The target was the bacterial preprotein translocase subunit TatB.

Target sequence: MVTIDARGLSCPIPVLKTKQAVKNKEKDLEIISDNNASMENILKYLRAEGYNFAVTEVEDDYIIKAKG

Starting antibody Fv, numbered sequentially along each chain: VH: QVQLVQSGSELKKPGASVKVSCKASEYLFRDSLMNWVKQAPGQGFEWMGWINTDTGVRTYAQGFTGRFVFSLDTSVSTAYLQISSLKAEDTATYYCANEVDFYLQYWGQGTTVTVSS VL: DVVMTQTPPSLPVNPGEPASISCRSSQSPLNSVTKNFVHWYLQKPGQSPQLLIYKVSNRFSGVPDRFSGSGSGTDFTLKISWVEAEDVGVYFCSQVESLPTTFGGGTKLEIK

A model of the two together, with the target as the first chain:
Amino acid sequence: MVTIDARGLSCPIPVLKTKQAVKNKEKDLEIISDNNASMENILKYLRAEGYNFAVTEVEDDYIIKAKG
Amino acid sequence: QVQLVQSGSELKKPGASVKVSCKASEYLFRDSLMNWVKQAPGQGFEWMGWINTDTGVRTYAQGFTGRFVFSLDTSVSTAYLQISSLKAEDTATYYCANEVDFYLQYWGQGTTVTVSS
Amino acid sequence: DVVMTQTPPSLPVNPGEPASISCRSSQSPLNSVTKNFVHWYLQKPGQSPQLLIYKVSNRFSGVPDRFSGSGSGTDFTLKISWVEAEDVGVYFCSQVESLPTTFGGGTKLEIK
């Protein structure tokens, strides 16, 4: 499993980091996001690549767990 | 005002193949997931999967990983569903629908494929 | 797979009456997402399905404000404040967050 901490990063960097992990054939991903817009953009990309995902709120963060 | 236009309905024999087309405007076609949905007679909707119109990457629902192929012709903003080795249980109306932001924005009018001896 | 259980399967209504359609997701609470991508569609007789409500409560362009959506967690509702003859058709919900995408079984709205 690969963990990507995308907190404090502006568009499009959170999606680009997620794209890099997908290009590296990582099947199990965890992405940490601190805002709704970034979280939804990451989910949009993961869906387009056929990943299933679950999102959990922890304090003010979103934890995205995805499987390819 | 139909935003996605599908090819006409077809009557086929078992073992044949069919190719259904779904033409969209370029702006609806770009940067989207073109979904395919099956509705057998008297049944609800069953998601078959999609094709990413940017990358060509295909995602198939588990029951549709064999005889079903999604494809694109980006020069005419058209998606295709091909079904080979047709069986009686393939008799259904097939819809294309463009997906943006996790919802199916527009649906085609449907193409009925009837497989009969 | 997430099962979307839709009720009622048939809904006869007098014109001018309210209508309510329910959709329940089988999604486990232990894997819950705080937001659900649940949508509502209408297929009028002889027509293509059309989007009514996306992401639980947002009306799609051109949808009258007598249609509203609500819900959270596993329970979602489509309401029509007053039914008109043009509302006849089959209503169905979907979830698209979890693969495979799944649909409710449909509710046939009819005028009594």

All structures and changes in binding described here were computed, and none was checked by experiment.

The first candidate carried light-chain K55D, in CDR-L2, where the lysine only grazed target E40. Predicted binding was unchanged, and the starting design remained the running best. The aspartate made no lasting contact, so the position probably contributed little in this pose.

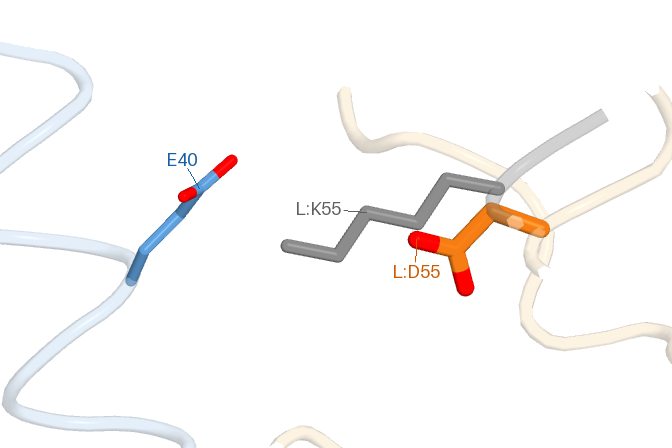
Light-chain K55D near target E40, with the old side chain in gray, the new one in orange and the target in blue. The close-ups each come from a single predicted structure, whose polar contacts are dashed; a bond that most other predictions lack is treated as absent in the text.

Heavy-chain F102Q replaced a CDR-H3 ring that lay against target L43, K44, R47 and F53. The candidate was predicted to bind worse. Glutamine kept only the contact with R47, and light-chain L99 stopped packing against target N52. A flexible, polar side chain was probably a poor match for a patch built from hydrophobic residues and the carbon stems of lysine and arginine.

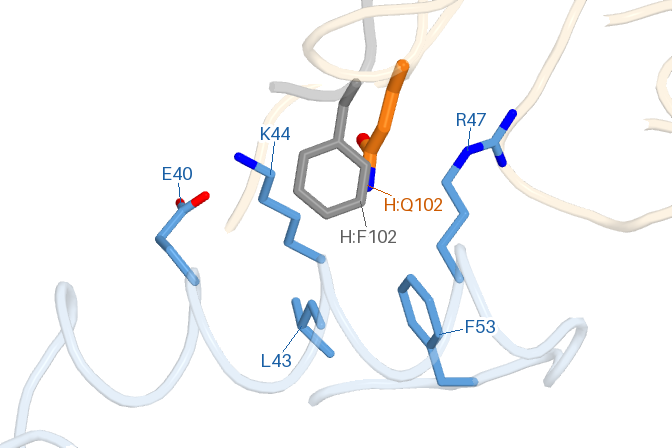
Heavy-chain F102Q with target E40, L43, K44, R47 and F53.

Light-chain V96, in CDR-L3, rested against target R47 and hydrogen-bonded to it through its own backbone. With V96I, the calculation showed no preference. Isoleucine preserved both interactions, and its extra carbon apparently added nothing useful.

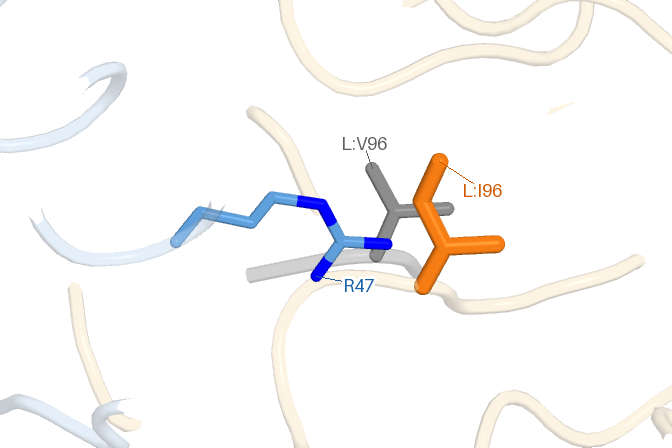
Light-chain V96I beside target R47.

Light-chain S98K changed a CDR-L3 serine that just brushed target N52. This candidate ranked level with the running best. The lysine was equally peripheral, and although light-chain S32, V33 and T34 gained contacts with target E57, M39 and F53, respectively, these brought no net advantage.

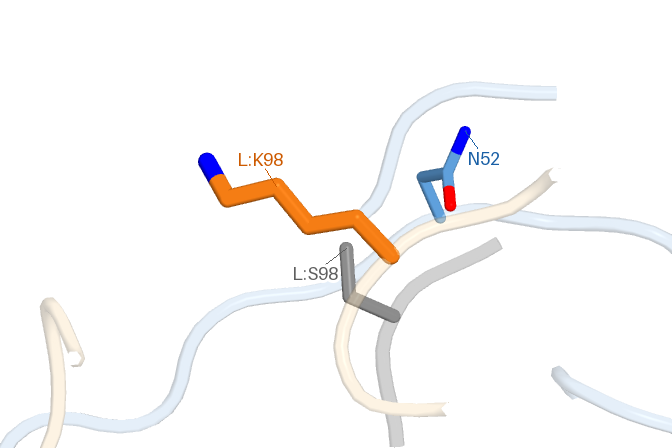
Light-chain S98K beside target N52.

The next candidate combined heavy-chain L33I in CDR-H1 with light-chain V33S in CDR-L1. The leucine sat against target A48, while the valine had only glancing contact with target V55. The calculation disfavored the pair. Isoleucine still met A48, and serine lay at the fringe of target E57. These small differences did not explain the result, and neither substitution could be blamed individually.

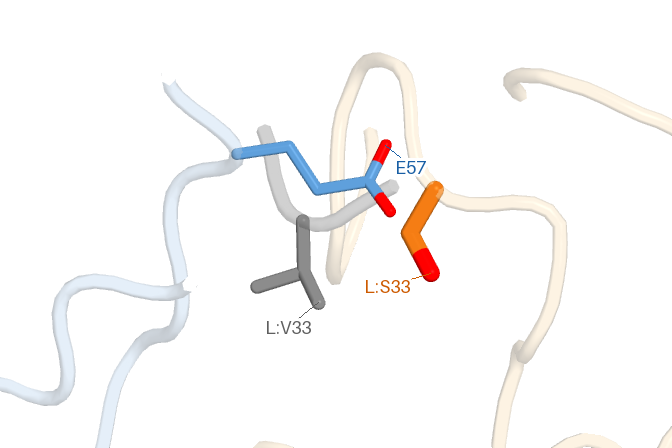
Light-chain V33S near target E57, with the old binder laid onto the new pose.

Heavy-chain E99D shortened a CDR-H3 side chain that both packed against target R47 and formed a salt bridge with it. Predicted binding was reduced. Aspartate kept the salt bridge but not the packing, and light-chain V96 lost its backbone hydrogen bond to R47. A new hydrogen bond from heavy-chain N52 to the backbone of target A48 did not compensate. Glutamate's length, as well as its charge, seemed to matter for seating the arginine.

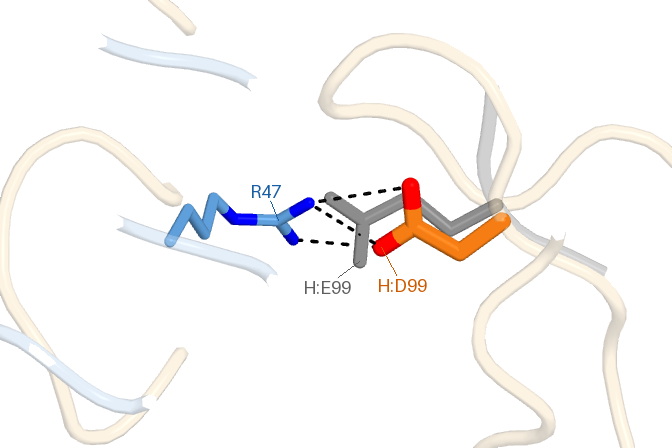
Heavy-chain E99D beside target R47.

Light-chain V96D put an acid in place of the valine that packed against target R47 and made a backbone hydrogen bond to it. By the model, binding was neither more nor less likely. The hydrogen bond survived, and a salt bridge replaced the packing. The charge pairing may have merely offset the lost nonpolar contact and the cost of taking a carboxylate out of water.

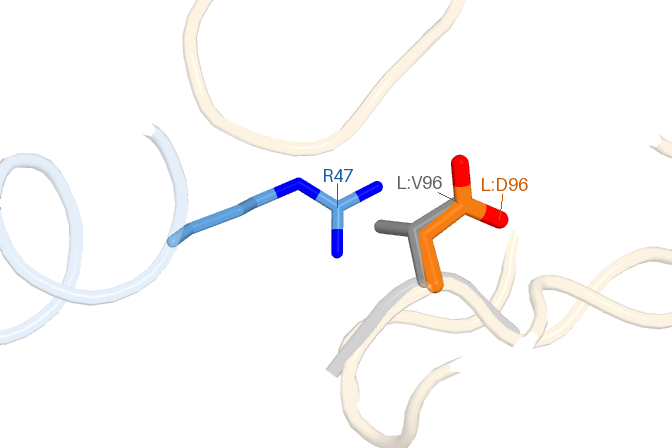
Light-chain V96D beside target R47.

Heavy-chain L33Y was paired with light-chain T101S. The leucine contacted target A48, and the threonine, in CDR-L3, hydrogen-bonded to target R47. The candidate ranked far worse. The model could not place it reliably on the target, so its contacts could not be read. Tyrosine may have crowded the helix around A48, or serine may have supported R47 less well, but the two effects were not separated.

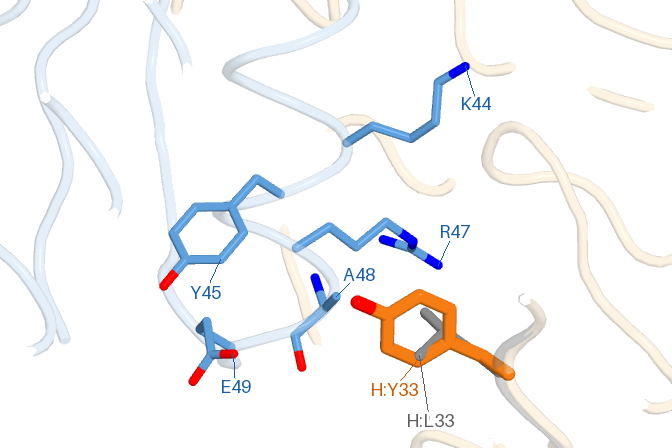
Heavy-chain L33Y with target K44, Y45, R47, A48 and E49, with the variant laid onto the earlier design's pose.

Light-chain L99P altered a CDR-L3 leucine that lay over target G50 and N52 and made a backbone hydrogen bond to the latter. Predicted binding improved, and this candidate became the running best. The proline's backbone hydrogen-bonded to target R47, while light-chain V96 lost its contacts there. Heavy-chain L33 now reached R47, heavy-chain N52 bonded to the backbone of target A48, and light-chain V33 met target M39. The benefit probably came from this broader resettling of the interface more than from the proline side chain itself.

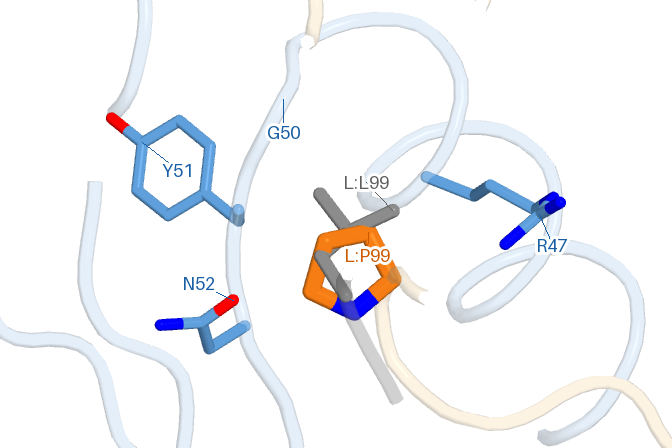
Light-chain L99P with target R47, G50, Y51 and N52.

On this background, heavy-chain F102Y added a hydroxyl to the ring that covered target L43, K44 and R47. The candidate was much less likely to bind, by the model. Tyrosine lost L43, and heavy-chain L33 and E99 no longer packed against R47. Relief of a like-charge approach between heavy-chain D101 and target E40 did not make up for this. Together with the glutamine result, this suggested that the site suited a wholly nonpolar side chain.

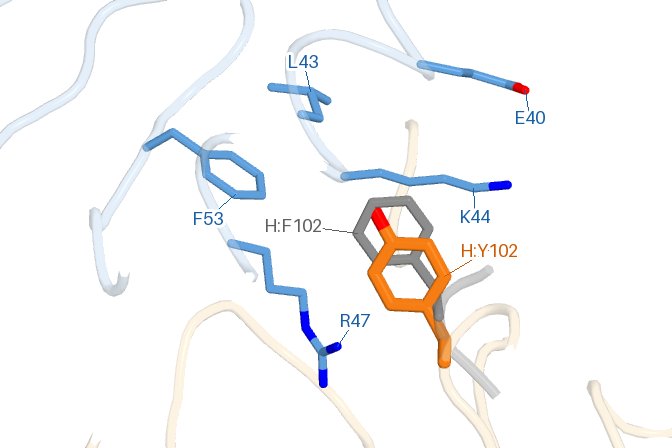
Heavy-chain F102Y with target E40, L43, K44, R47 and F53.

By now light-chain S98 sat against target N52 and F53 and hydrogen-bonded to the F53 backbone. Substituting it to give S98D reduced predicted binding. Aspartate retained the same contacts, so they offered no explanation. One possibility was the cost of holding a charge against the target's strand.

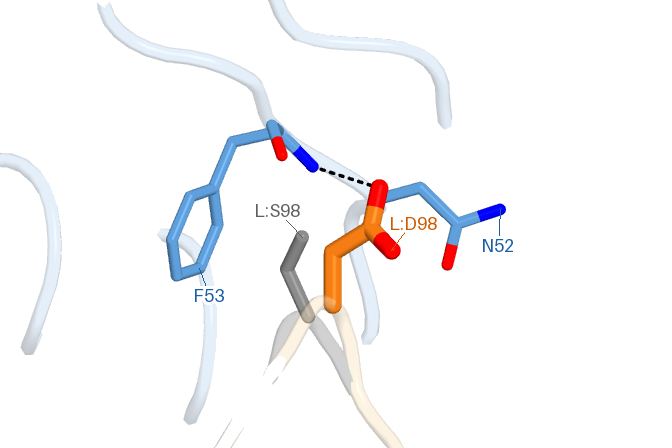
Light-chain S98D beside target N52 and F53.

Heavy-chain V57I, in CDR-H2, came together with light-chain P100Y, in CDR-L3. The valine skimmed target A48, E49 and G50, and the proline had no consistent contact. The calculation favored the pair, which was carried into the running best. Isoleucine packed against E49, whereas tyrosine only grazed target R47. In CDR-L1, light-chain N31 met target A54, and light-chain S32 gained contact with target E57 and a backbone-to-backbone hydrogen bond with target V55. Light-chain E97 lost a backbone hydrogen bond to R47, and light-chain S98 gave up its packing against target N52 and its bond to the F53 backbone. Added reach from isoleucine and a reshaping of CDR-L3 were both plausible causes, and neither was tested alone.

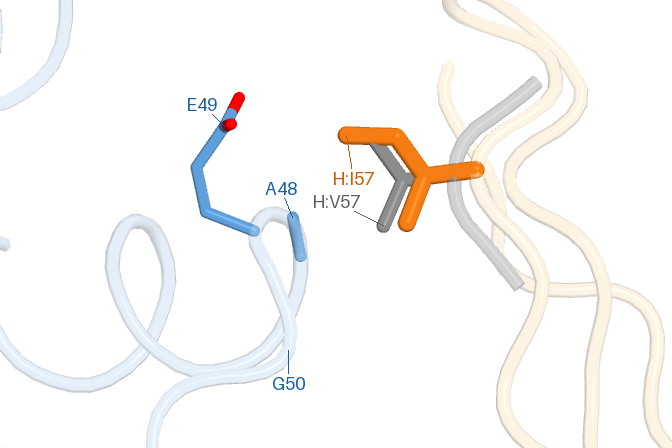
Heavy-chain V57I with target A48, E49 and G50.

Light-chain S98L and P99D were then made together. The serine hydrogen-bonded to the backbone of target Y51 and rested against F53, while the proline touched target N52 and made a backbone hydrogen bond to R47. Predicted binding was greatly reduced. Leucine kept only the F53 contact, and aspartate hardly reached R47 or N52. Heavy-chain W50 lost target G50, heavy-chain F102 lost target F53, and light-chain S32 lost its bond to target V55. Removing hydrogen bonds from adjacent positions probably loosened the loop, though each substitution's share was unknown.

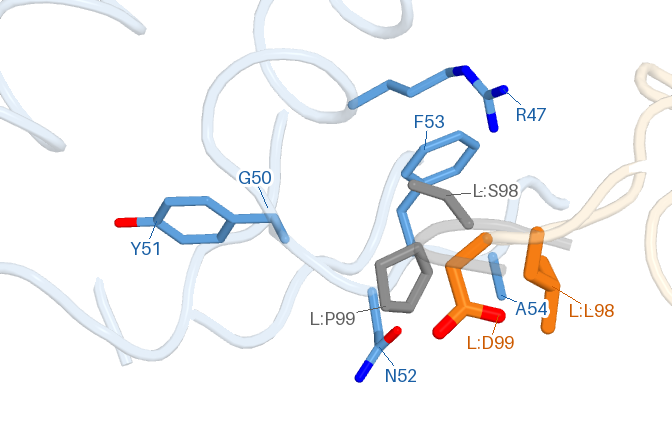
Light-chain S98L and P99D with target R47, G50, Y51, N52, F53 and A54.

Light-chain P99L restored the original leucine, replacing the proline that touched target N52 and hydrogen-bonded to R47. The candidate was predicted to bind better and became the running best. Leucine kept the backbone bond and spread across target R47, G50, Y51 and N52. Light-chain S98 gained hydrogen bonds to target R47 and N52, and light-chain F37 met target E40, although heavy-chain W50 and F102 and light-chain S32 gave up some packing. Since proline had been favored earlier, the preference evidently depended on context. With heavy-chain I57 and light-chain Y100 present, the loop could apparently keep the bond to R47 while also using leucine's larger surface.

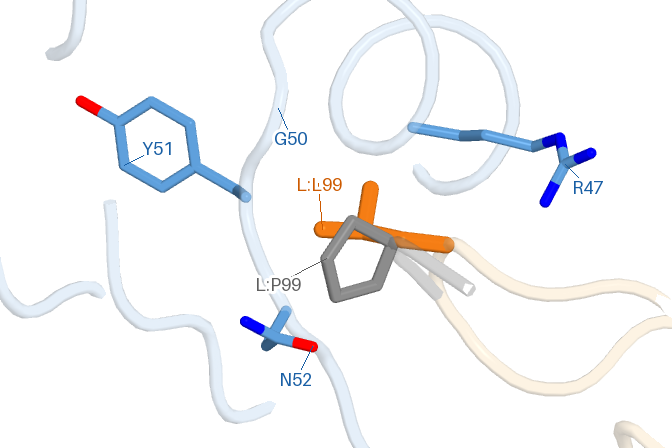
Light-chain P99L with target R47, G50, Y51 and N52.

Light-chain S98Q lengthened a serine that now hydrogen-bonded to target R47, N52 and the backbone of F53. It was strongly disfavored by the calculation. Glutamine kept the bonds to R47 and F53 but only packed against target N52, and light-chain L99 lost its contact with that residue. Lysine had been tolerated while this position was peripheral, but once it lay close against the strand, serine's small size and hydroxyl seemed hard to replace.

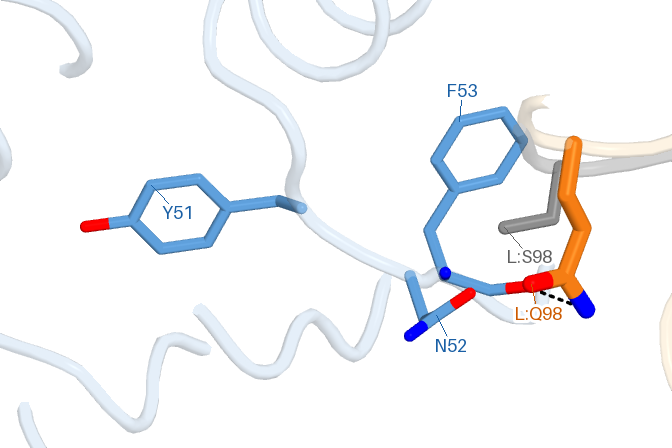
Light-chain S98Q with target Y51, N52 and F53.

Light-chain T34R changed a CDR-L1 threonine in faint contact with target F53. Predicted binding stayed about the same, and the substitution was not kept. Arginine found no stable partner, probably because the position lay at the interface's edge.

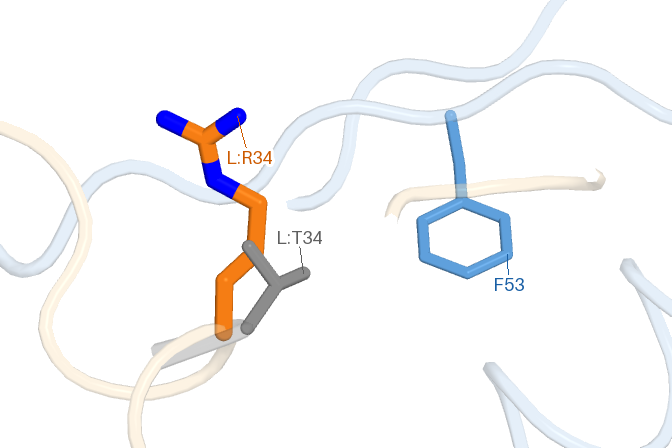
Light-chain T34R near target F53.

The overall best design differed from the start only by heavy-chain V57I and light-chain P100Y, with light-chain position 99 back at leucine. It ranked far better than the starting design, and its interface was modelled with confidence.

Final sequence: VH: QVQLVQSGSELKKPGASVKVSCKASEYLFRDSLMNWVKQAPGQGFEWMGWINTDTGIRTYAQGFTGRFVFSLDTSVSTAYLQISSLKAEDTATYYCANEVDFYLQYWGQGTTVTVSS VL: DVVMTQTPPSLPVNPGEPASISCRSSQSPLNSVTKNFVHWYLQKPGQSPQLLIYKVSNRFSGVPDRFSGSGSGTDFTLKISWVEAEDVGVYFCSQVESLYTTFGGGTKLEIK

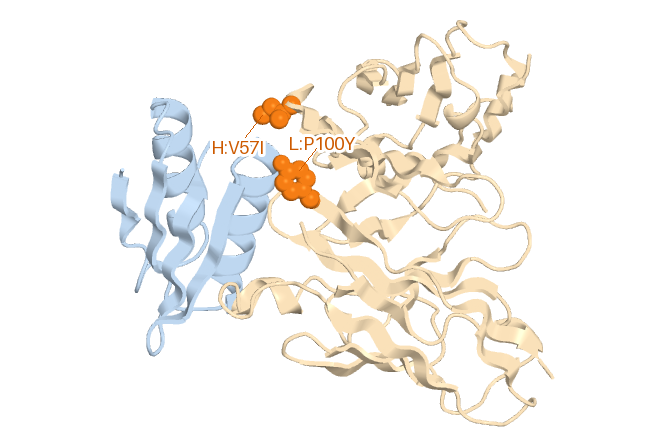
The final complex, with the target in pale blue, the binder in pale orange and the side chains that differ from the start as orange spheres.

Overall, the predictions favored a binder that enclosed target R47 and extended onto the neighboring loop and strand. Around the arginine, they favored glutamate at heavy-chain 99 for a salt bridge with enough reach, and phenylalanine at heavy-chain 102 to cover target L43, K44 and R47, with heavy-chain L33 and W50 lying over R47 and A48. Along target G50 to F53, they favored a small hydrogen-bonding serine at light-chain 98 and a nonpolar residue at light-chain 99, with leucine preferred once heavy-chain I57 and light-chain Y100 were both present. Light-chain V33 against target M39, F37 against L43 and K55 paired with E40 completed the final interface. Light-chain 34, 55 and 96 tolerated substitutions on the backgrounds tested, without gain. The calculations argued against glutamine or tyrosine at heavy-chain 102, a shorter acid at heavy-chain 99, and acidic or larger residues at light-chain 98 once it engaged the strand. They also disfavored both paired changes involving heavy-chain L33, and the pairing of light-chain S98L with P99D.